# Reshaping a minibinder for a bacterial 2Fe-2S ferredoxin-type domain

Target, a bacterial 2Fe-2S ferredoxin-type domain-containing protein: MSTTSTISVIVNGQKFDRTVEARLTLADFLREELDLTGTHLGCEHGVCGACTILFDGQAIRSCLMLAVQANGAEITTVEGLSSDGQLNSLQSAFRENHALQCGFCTPGMLITATAFLKDNPHPTEEQAREAISGNLCRCTGYVSIVNAVIQAGRSG

Starting binder, 82 residues: NIILELYELVKNAEEPEEEELSKMVEVARKVVKRYPSWELKEILYSIEGWKVNLLMMTPEDFRKAKNRLAEEIKRLYDKINQ

Computed backbone of the complex, before any changes:
């Protein structure tokens, strides 16, 4: 079925009005309509977590949502975590702990960790490990990412 | 051959720089369009991740990551051209 709908969304603090096909996924909307290619697609079944974004402050898998369902929402992607070339405390912790290697999983990991730290500002190692376990990473052993999340919690 | 072009760009990169990473993404998009495969698409996504998170990589971490990716690009080139 090929229908369109006009939606209004705030992405990384900027308002966008777009007419989209009803079948367009939110992940494809972000990448293709808005050229925000930091949102990655791995499995497209909600398993790998590469497509994780903040949706009204909550971490969600954008490949499982339609763009039309985002009407009226506020979205943050990895592009929106930093401003004017400055790293936030979590991004700095990733750099200091060597948590970015292949680059594929990192955008989703940053969003997942951001959402987690909002509700858990001083996590234990076990809490951090559990929080990121839903995001698959092929190039790290998760140790660097866990350390970065713990460090960012101490800073904040 | 466009896959070898991508290989040379990645292999010869010394530091993460926005202009050079943008060129890598451009070439990687052409590679995936001509040779659609999950393996080459994952390479594109890795480069996109570097570009978006440019400031999060030390030069040392970048050199390690790009050398590993260059080896994977070459392996895929050899596989496609056998």
């Amino acid at each position: 079925m090929s229908t369109t709908s006009t939606i209004s969304v705030i992405v990384n603090g900027q308002k966008f009005d777009r007419t989209v096909e009803a079948r367009l996924t939110l992940a494809d909307f972000l990448r293709e309509e808005l050229d925000l290619t930091g949102t990655h697609l791995g499995c497209e079944h909600g398993v790998c977590g590469a497509c994780t974004i903040l949706f009204d402050g909550q971490a969600i898998r954008s490949c499982l949502m339609l763009a039309v369902q985002a009407n009226g929402a506020e979205i943050t992607t990895v592009e929106g975590l930093s401003s004017d070339g400055q790293l936030n405390s979590l991004q700095s912790a990733f750099r200091e702990n060597h948590a970015l290697q292949c680059g594929f999983c990192t955008p989703g990991m940053l969003i997942t960790a951001t959402a987690f730290l909002k509700d858990n500002p001083h996590p234990t190692e076990e809490q951090a490990r559990e929080a990121i376990s839903g995001n698959l990473c092929r190039c790290t052993g998760y140790v660097s990412i866990v350390n970065a999340v713990i460090q960012a919690g101490r800073s904040g | 051959n466009i896959i070898l072009e991508l290989y040379e760009l990645v292999k010869n990169a010394e530091e993460p720089e926005e202009e050079e990473l943008s060129k890598m993404v451009e070439v990687a998009r052409k590679v995936v369009k001509r040779y659609p495969s999950w393996e080459l698409k994952e390479i594109l996504y890795s480069i996109e991740g570097w570009k978006v998170n440019l400031l999060m990589m030390t030069p040392e971490d970048f050199r390690k990551a790009k050398n590993r990716l260059a080896e994977e690009i070459k392996r895929l080139y050899d596989k496609i051209n056998q």

The target site combines helical residues, including Arg31, Val78, Glu79 and Arg95, with loops bearing His40, Leu87, Leu100 and Phe104. The binder meets it mainly through helix 3 and the following loop.

None of these binders has been made or assayed, so all structures and outcomes are predictions. Each round mutates the incumbent, the best binder so far, and is compared with it.

## Round 1: Arg29→Ser/Thr58→Tyr/Arg68→His

Q: What happens when two arginines go and the loop gains a ring?

A: The trio is predicted to be tolerated, and the incumbent stays. Binder Ser29 loses the salt bridge to target Asp35, and binder Met57 its backbone hydrogen bond to target Arg95. Tyr58 adds contact with target His98, perhaps compensating. Arg68 only grazed the target.

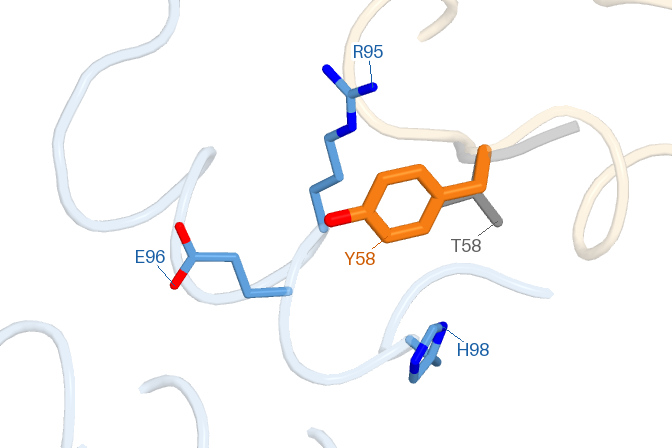
Thr58→Tyr near target Arg95 and His98, with the old side chain gray, the new one orange and target residues blue. In every panel, a dashed line is a polar contact in that particular model; some don't hold up in repeat predictions, and the text doesn't count them.

## Round 2: Leu55→Gln/Met56→Leu

Q: How do these substitutions fare at the end of helix 3?

A: They rank about level and are not kept. Binder Gln55 leaves target Gly85 but retains the backbone hydrogen bond to Arg95. Leu56 loses target Phe94 yet still meets Leu87, Leu100 and Leu110, which probably preserves enough hydrophobic contact.

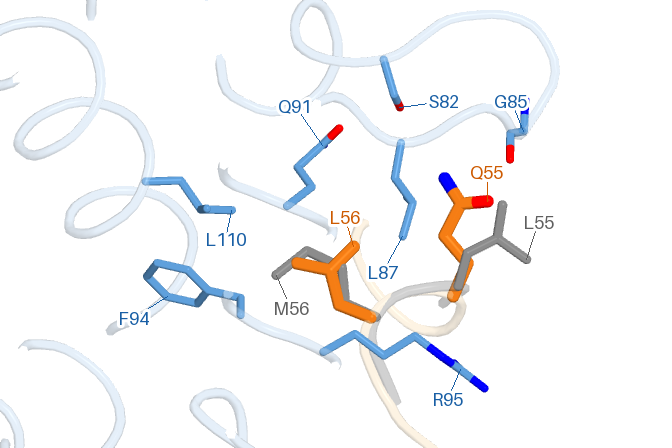
Leu55→Gln/Met56→Leu beside target Leu87, Phe94 and Arg95.

## Round 3: Glu42→Asp/Val52→Tyr/Asp61→Glu

Q: What follows from resizing two acids and enlarging a valine?

A: The variant ranks lower, with no reliable placement. A shorter acid at binder position 42 may struggle to reach target Arg138, while tyrosine may crowd target Val78 and Glu79, where valine sat. Glu61 could also disturb the hydrogen bond to target His98.

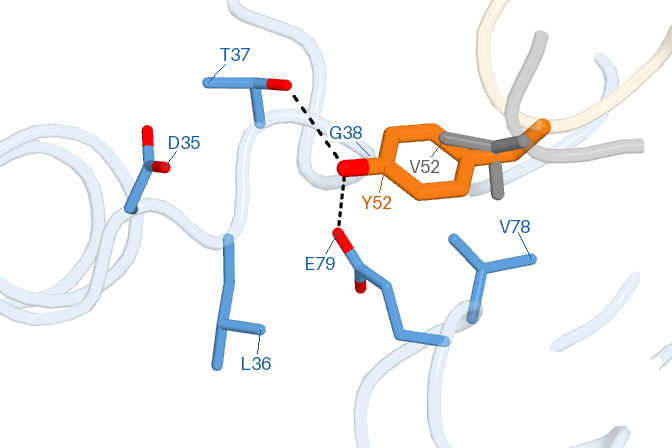
Val52→Tyr near target Val78 and Glu79.

## Round 4: Glu42→Gln/Met56→Glu/Thr58→Ile/Ala65→Lys

Q: What does this redistribution of charge do?

A: It is predicted to be severely damaging, and the docking becomes uncertain. Binder Glu56 would bring charge into the hydrophobic patch around target Phe94, and Gln42 cannot form the salt bridge to target Arg138. Either could contribute, but neither is isolated.

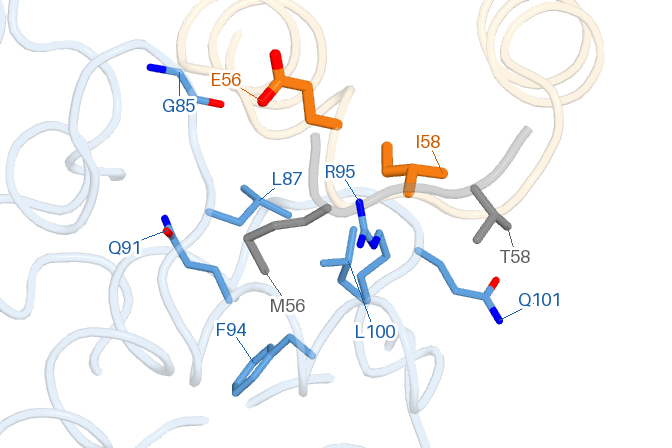
Met56→Glu/Thr58→Ile near target Leu87, Phe94, Arg95 and Leu100.

## Round 5: Tyr45→Leu/Leu55→Phe/Thr58→Trp/Asp61→Gln

Q: Suppose one aromatic ring leaves and two others arrive?

A: This design ranks lower and has no trustworthy binding geometry. Binder Tyr45 lay against target Arg31, His40, Leu41 and Phe104, and leucine may fit there less well. Added bulk near target Leu87 and Arg95 is another possible cause.

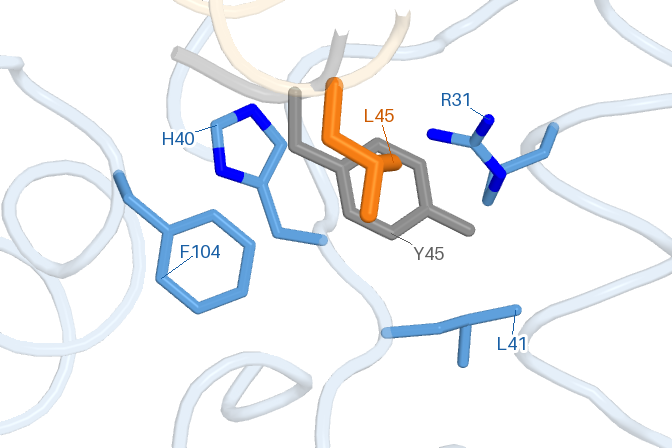
Tyr45→Leu among target Arg31, His40, Leu41 and Phe104.

## Round 6: Glu48→Gln/Met56→Pro/Asp61→Thr/Ala65→Gly

Q: What if two acids are neutralized while proline and glycine enter helices?

A: The set is predicted to be damaging, leaving the complex poorly defined. Binder Gln48 forfeits the salt bridge to target Arg31, and Pro56 lacks methionine's reach toward target Phe94. Proline and glycine may also destabilize their helices.

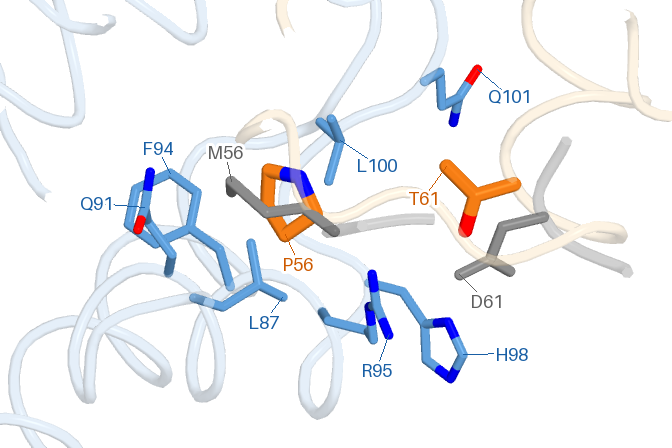
Met56→Pro/Asp61→Thr near target Phe94, His98 and Leu100.

## Round 7: Tyr45→His/Trp50→Ile

Q: How does the binder respond when two large aromatics in helix 3 shrink?

A: It ranks higher and becomes the incumbent. Binder His45 keeps tyrosine's contacts and adds hydrogen bonds to target Arg31 and the Leu41 backbone. Ile50 gives up tryptophan's hydrogen bonds to the target's Gln101 and Cys102 backbone. Elsewhere, binder Lys41 gains a salt bridge to target Glu44. The small polar ring seems the likelier benefit, though it is not tried alone.

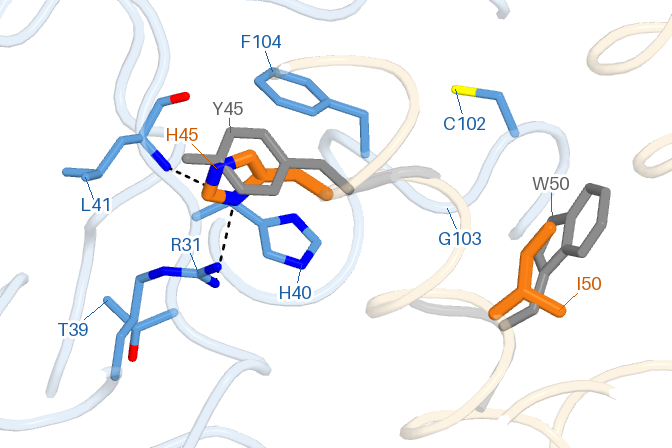
Tyr45→His/Trp50→Ile near target Arg31, Leu41 and Cys102.

## Round 8: Asn53→Ile

Q: What comes of replacing this helix 3 amide with a branched hydrocarbon?

A: The mutation is predicted to be advantageous and is carried forward. Binder Asn53 touched only target Leu100, whereas Ile53 also reaches Thr106. Filling this recess more fully plausibly outweighs the contacts lost nearby with target Leu87, His98 and Cys102.

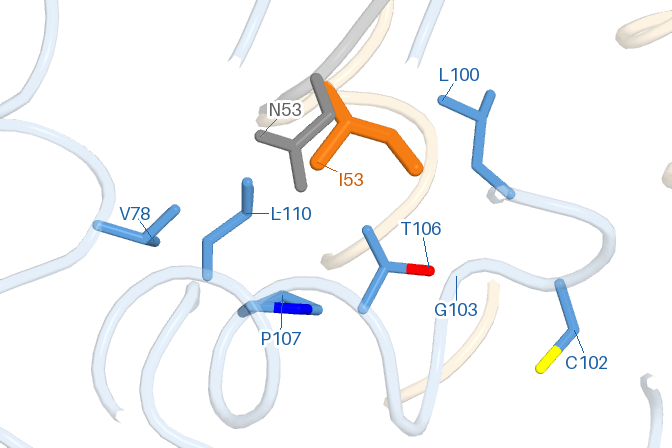
Asn53→Ile beside target Leu100 and Thr106.

## Round 9: Leu55→Glu

Q: How is a negative charge received at position 55?

A: The ranking hardly moves, so leucine stays. Binder Glu55 trades contact with target Gly85 for Leu87. Its hydrogen bond to target Arg95 uses the binder's backbone, which may explain why the side chain can vary.

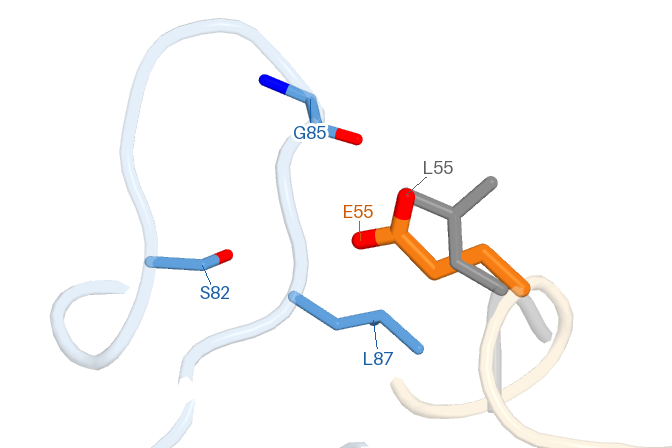
Leu55→Glu near target Gly85 and Leu87.

## Round 10: Val31→Ala/Ile50→Trp/Ile53→Met

Q: What results from trimming helix 2 and extending two side chains on helix 3?

A: These changes are predicted to be tolerated, without displacing the incumbent. Binder Trp50 hydrogen-bonds to the target's Cys102 backbone, and Met53 additionally reaches target Val78, Gly103 and Pro107. Ala31 has no lasting target contact. Why the extra contacts bring no gain is unclear.

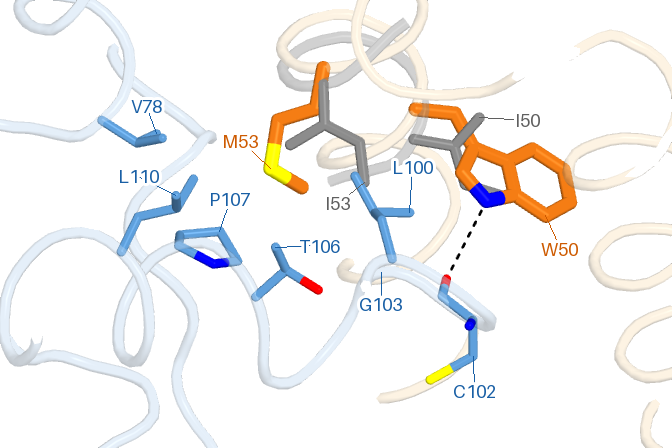
Ile50→Trp/Ile53→Met near target Val78, Leu100, Cys102 and Pro107.

## Round 11: Arg29→Lys/Glu42→Ala/Glu48→Asp/Ile53→His

Q: What happens when three charged residues change and position 53 takes a ring?

A: The design ranks far lower and cannot be placed with confidence. Binder Ala42 removes the salt bridge to target Arg138, Asp48 may fall short of target Arg31, and His53 may fit poorly beside target Leu100. Their separate effects are unknown.

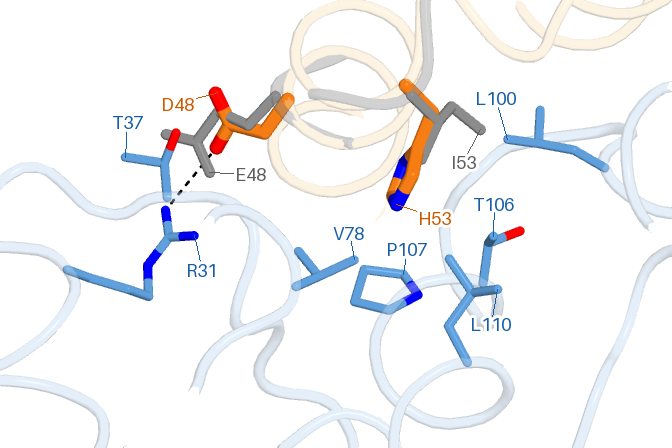
Glu48→Asp/Ile53→His near target Arg31, Leu100 and Thr106.

## Round 12: Ser46→Ile/Ile53→Met/Leu55→Glu/Pro59→Glu

Q: How do two familiar mutations behave with two new partners?

A: Together they rank higher, and all four are adopted. Binder Ile46 rests against target Phe104, which serine only brushed. Met53 again spans target Val78 to Pro107, Glu55 keeps its backbone hydrogen bond, and Glu59 makes no persistent contact. Since Met53 and Glu55 brought no gain earlier, Ile46 is a plausible but unproven contributor.

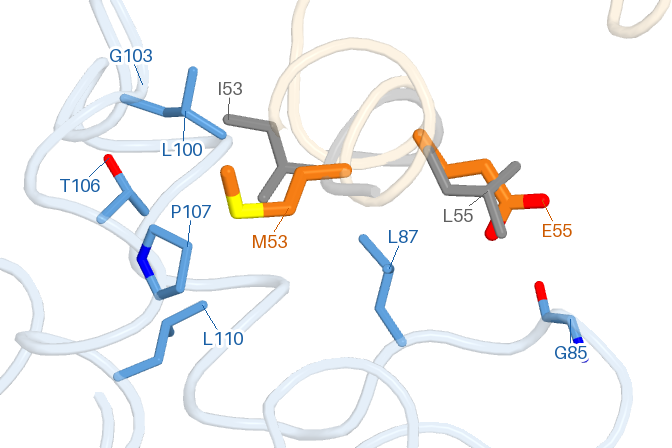
Ile53→Met/Leu55→Glu near target Leu87, Leu100, Thr106 and Pro107.

## Round 13: Met53→Asn/Glu55→Pro

Q: What if asparagine returns and proline enters the end of helix 3?

A: The pair is predicted to be tolerated but is not retained. Binder Asn53 loses target Val78 and Pro107, yet this time it reaches Thr106 and hydrogen-bonds to the Gly103 backbone. Position 53 therefore need not be strictly hydrophobic. Pro55 preserves the backbone hydrogen bond to target Arg95.

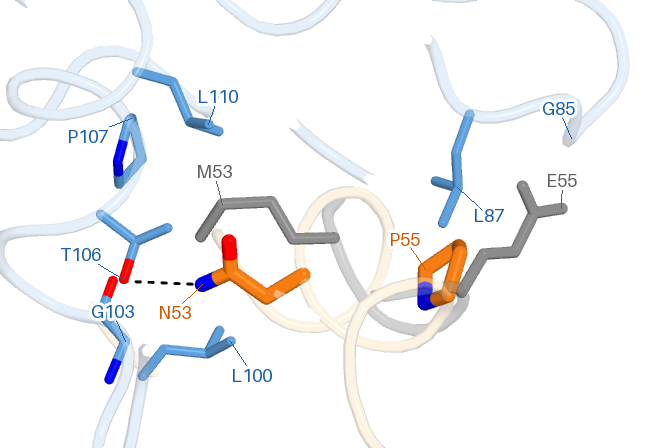
Met53→Asn/Glu55→Pro near target Leu87, Gly103 and Thr106.

## Round 14: Glu48→Arg/Met56→Ala/Met57→Arg/Asp61→Tyr

Q: What is the effect of replacing two acids and two methionines?

A: The prediction is heavy damage, with no dependable docked structure. Binder Arg48 would face target Arg31, exchanging attraction for repulsion. Ala56 would largely vacate the patch around target Phe94, and the other mutations alter contacts with target Leu100 and His98. The blame may be shared.

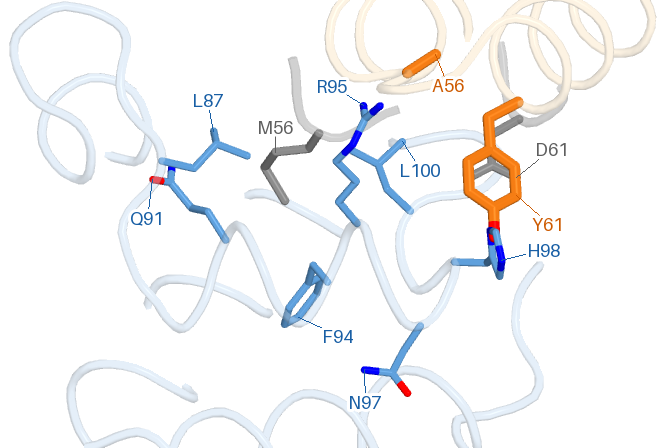
Met56→Ala/Asp61→Tyr, laid onto the earlier design's pose, near target Phe94, His98 and Leu100.

## Round 15: Val52→Glu/Thr58→Ser

Q: How does an acid in helix 3 fare alongside a smaller loop residue?

A: The variant ranks much lower. Binder Glu52 sits close to target Glu79, so repulsion between like charges is the likely problem. Ser58 also loosens contact with target Arg95, although the incumbents of rounds 7 and 8 lacked that contact too.

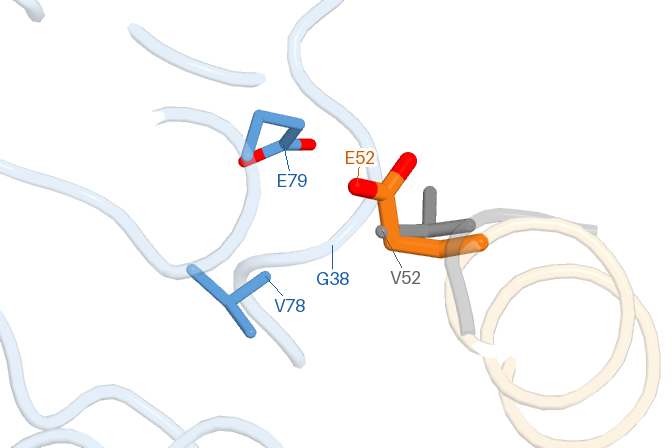
Val52→Glu near target Gly38, Val78 and Glu79.

## Round 16: Glu20→Ala/Leu21→Phe/Ile50→Trp

Q: What happens when tryptophan returns with two changes in helix 2?

A: The combination is predicted to be advantageous and becomes the incumbent. Binder Trp50 donates a hydrogen bond to the backbone of target Cys102, which isoleucine merely skimmed, and Glu55 settles against target Gly85 and Leu87. Ala20 and Phe21 make no sustained target contact but might act through the fold. Tryptophan brought no gain in round 10, so it cannot take sole credit.

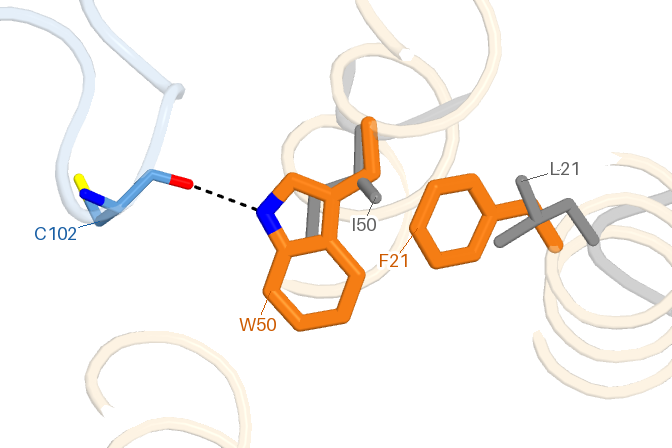
Leu21→Phe/Ile50→Trp, with target Cys102 drawn.

## The resulting binder

The round 16 design is the best overall, ranking far higher than the start with a confidently predicted interface. It carries Glu20→Ala/Leu21→Phe/Tyr45→His/Ser46→Ile/Asn53→Met/Leu55→Glu/Pro59→Glu.

Final sequence: NIILELYELVKNAEEPEEEAFSKMVEVARKVVKRYPSWELKEILHIIEGWKVMLEMMTEEDFRKAKNRLAEEIKRLYDKINQ

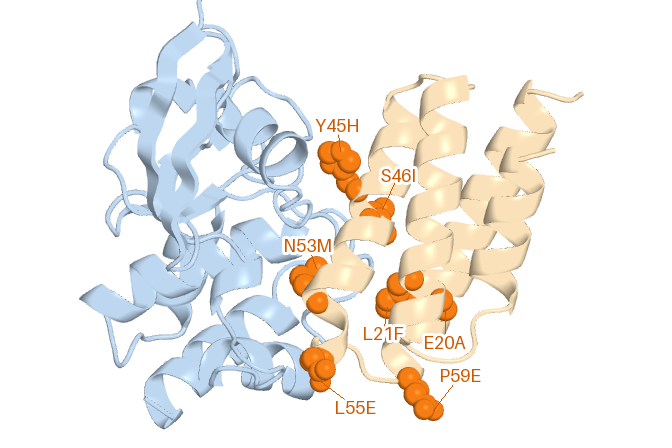
The whole final complex, with the target pale blue, the binder pale orange and side chains that differ from the start as orange spheres.

## What this target wants

The predictions favor a hydrophobic side chain, methionine or leucine, at binder position 56 for the patch around target Leu87, Leu100 and Leu110. Position 53 does well reaching target Leu100 and Thr106, as isoleucine, methionine and sometimes asparagine do. Binder Ile46 covers target Phe104, while Trp50 offers a hydrogen bond to the Cys102 backbone.

On the polar side, the favored designs pair binder His45 and Glu48 with target Arg31, binder Glu42 with target Arg138, and binder Asp61 with target His98. Position 55 bonds through its backbone and accepts varied side chains.

The predictions disfavor an acid, and possibly a bulky ring, at binder position 52 beside target Glu79. They also argue against charge, proline or alanine at 56, and against altering the acids at 42, 48 and 61. All these cautions are inferred from mutations made in combination.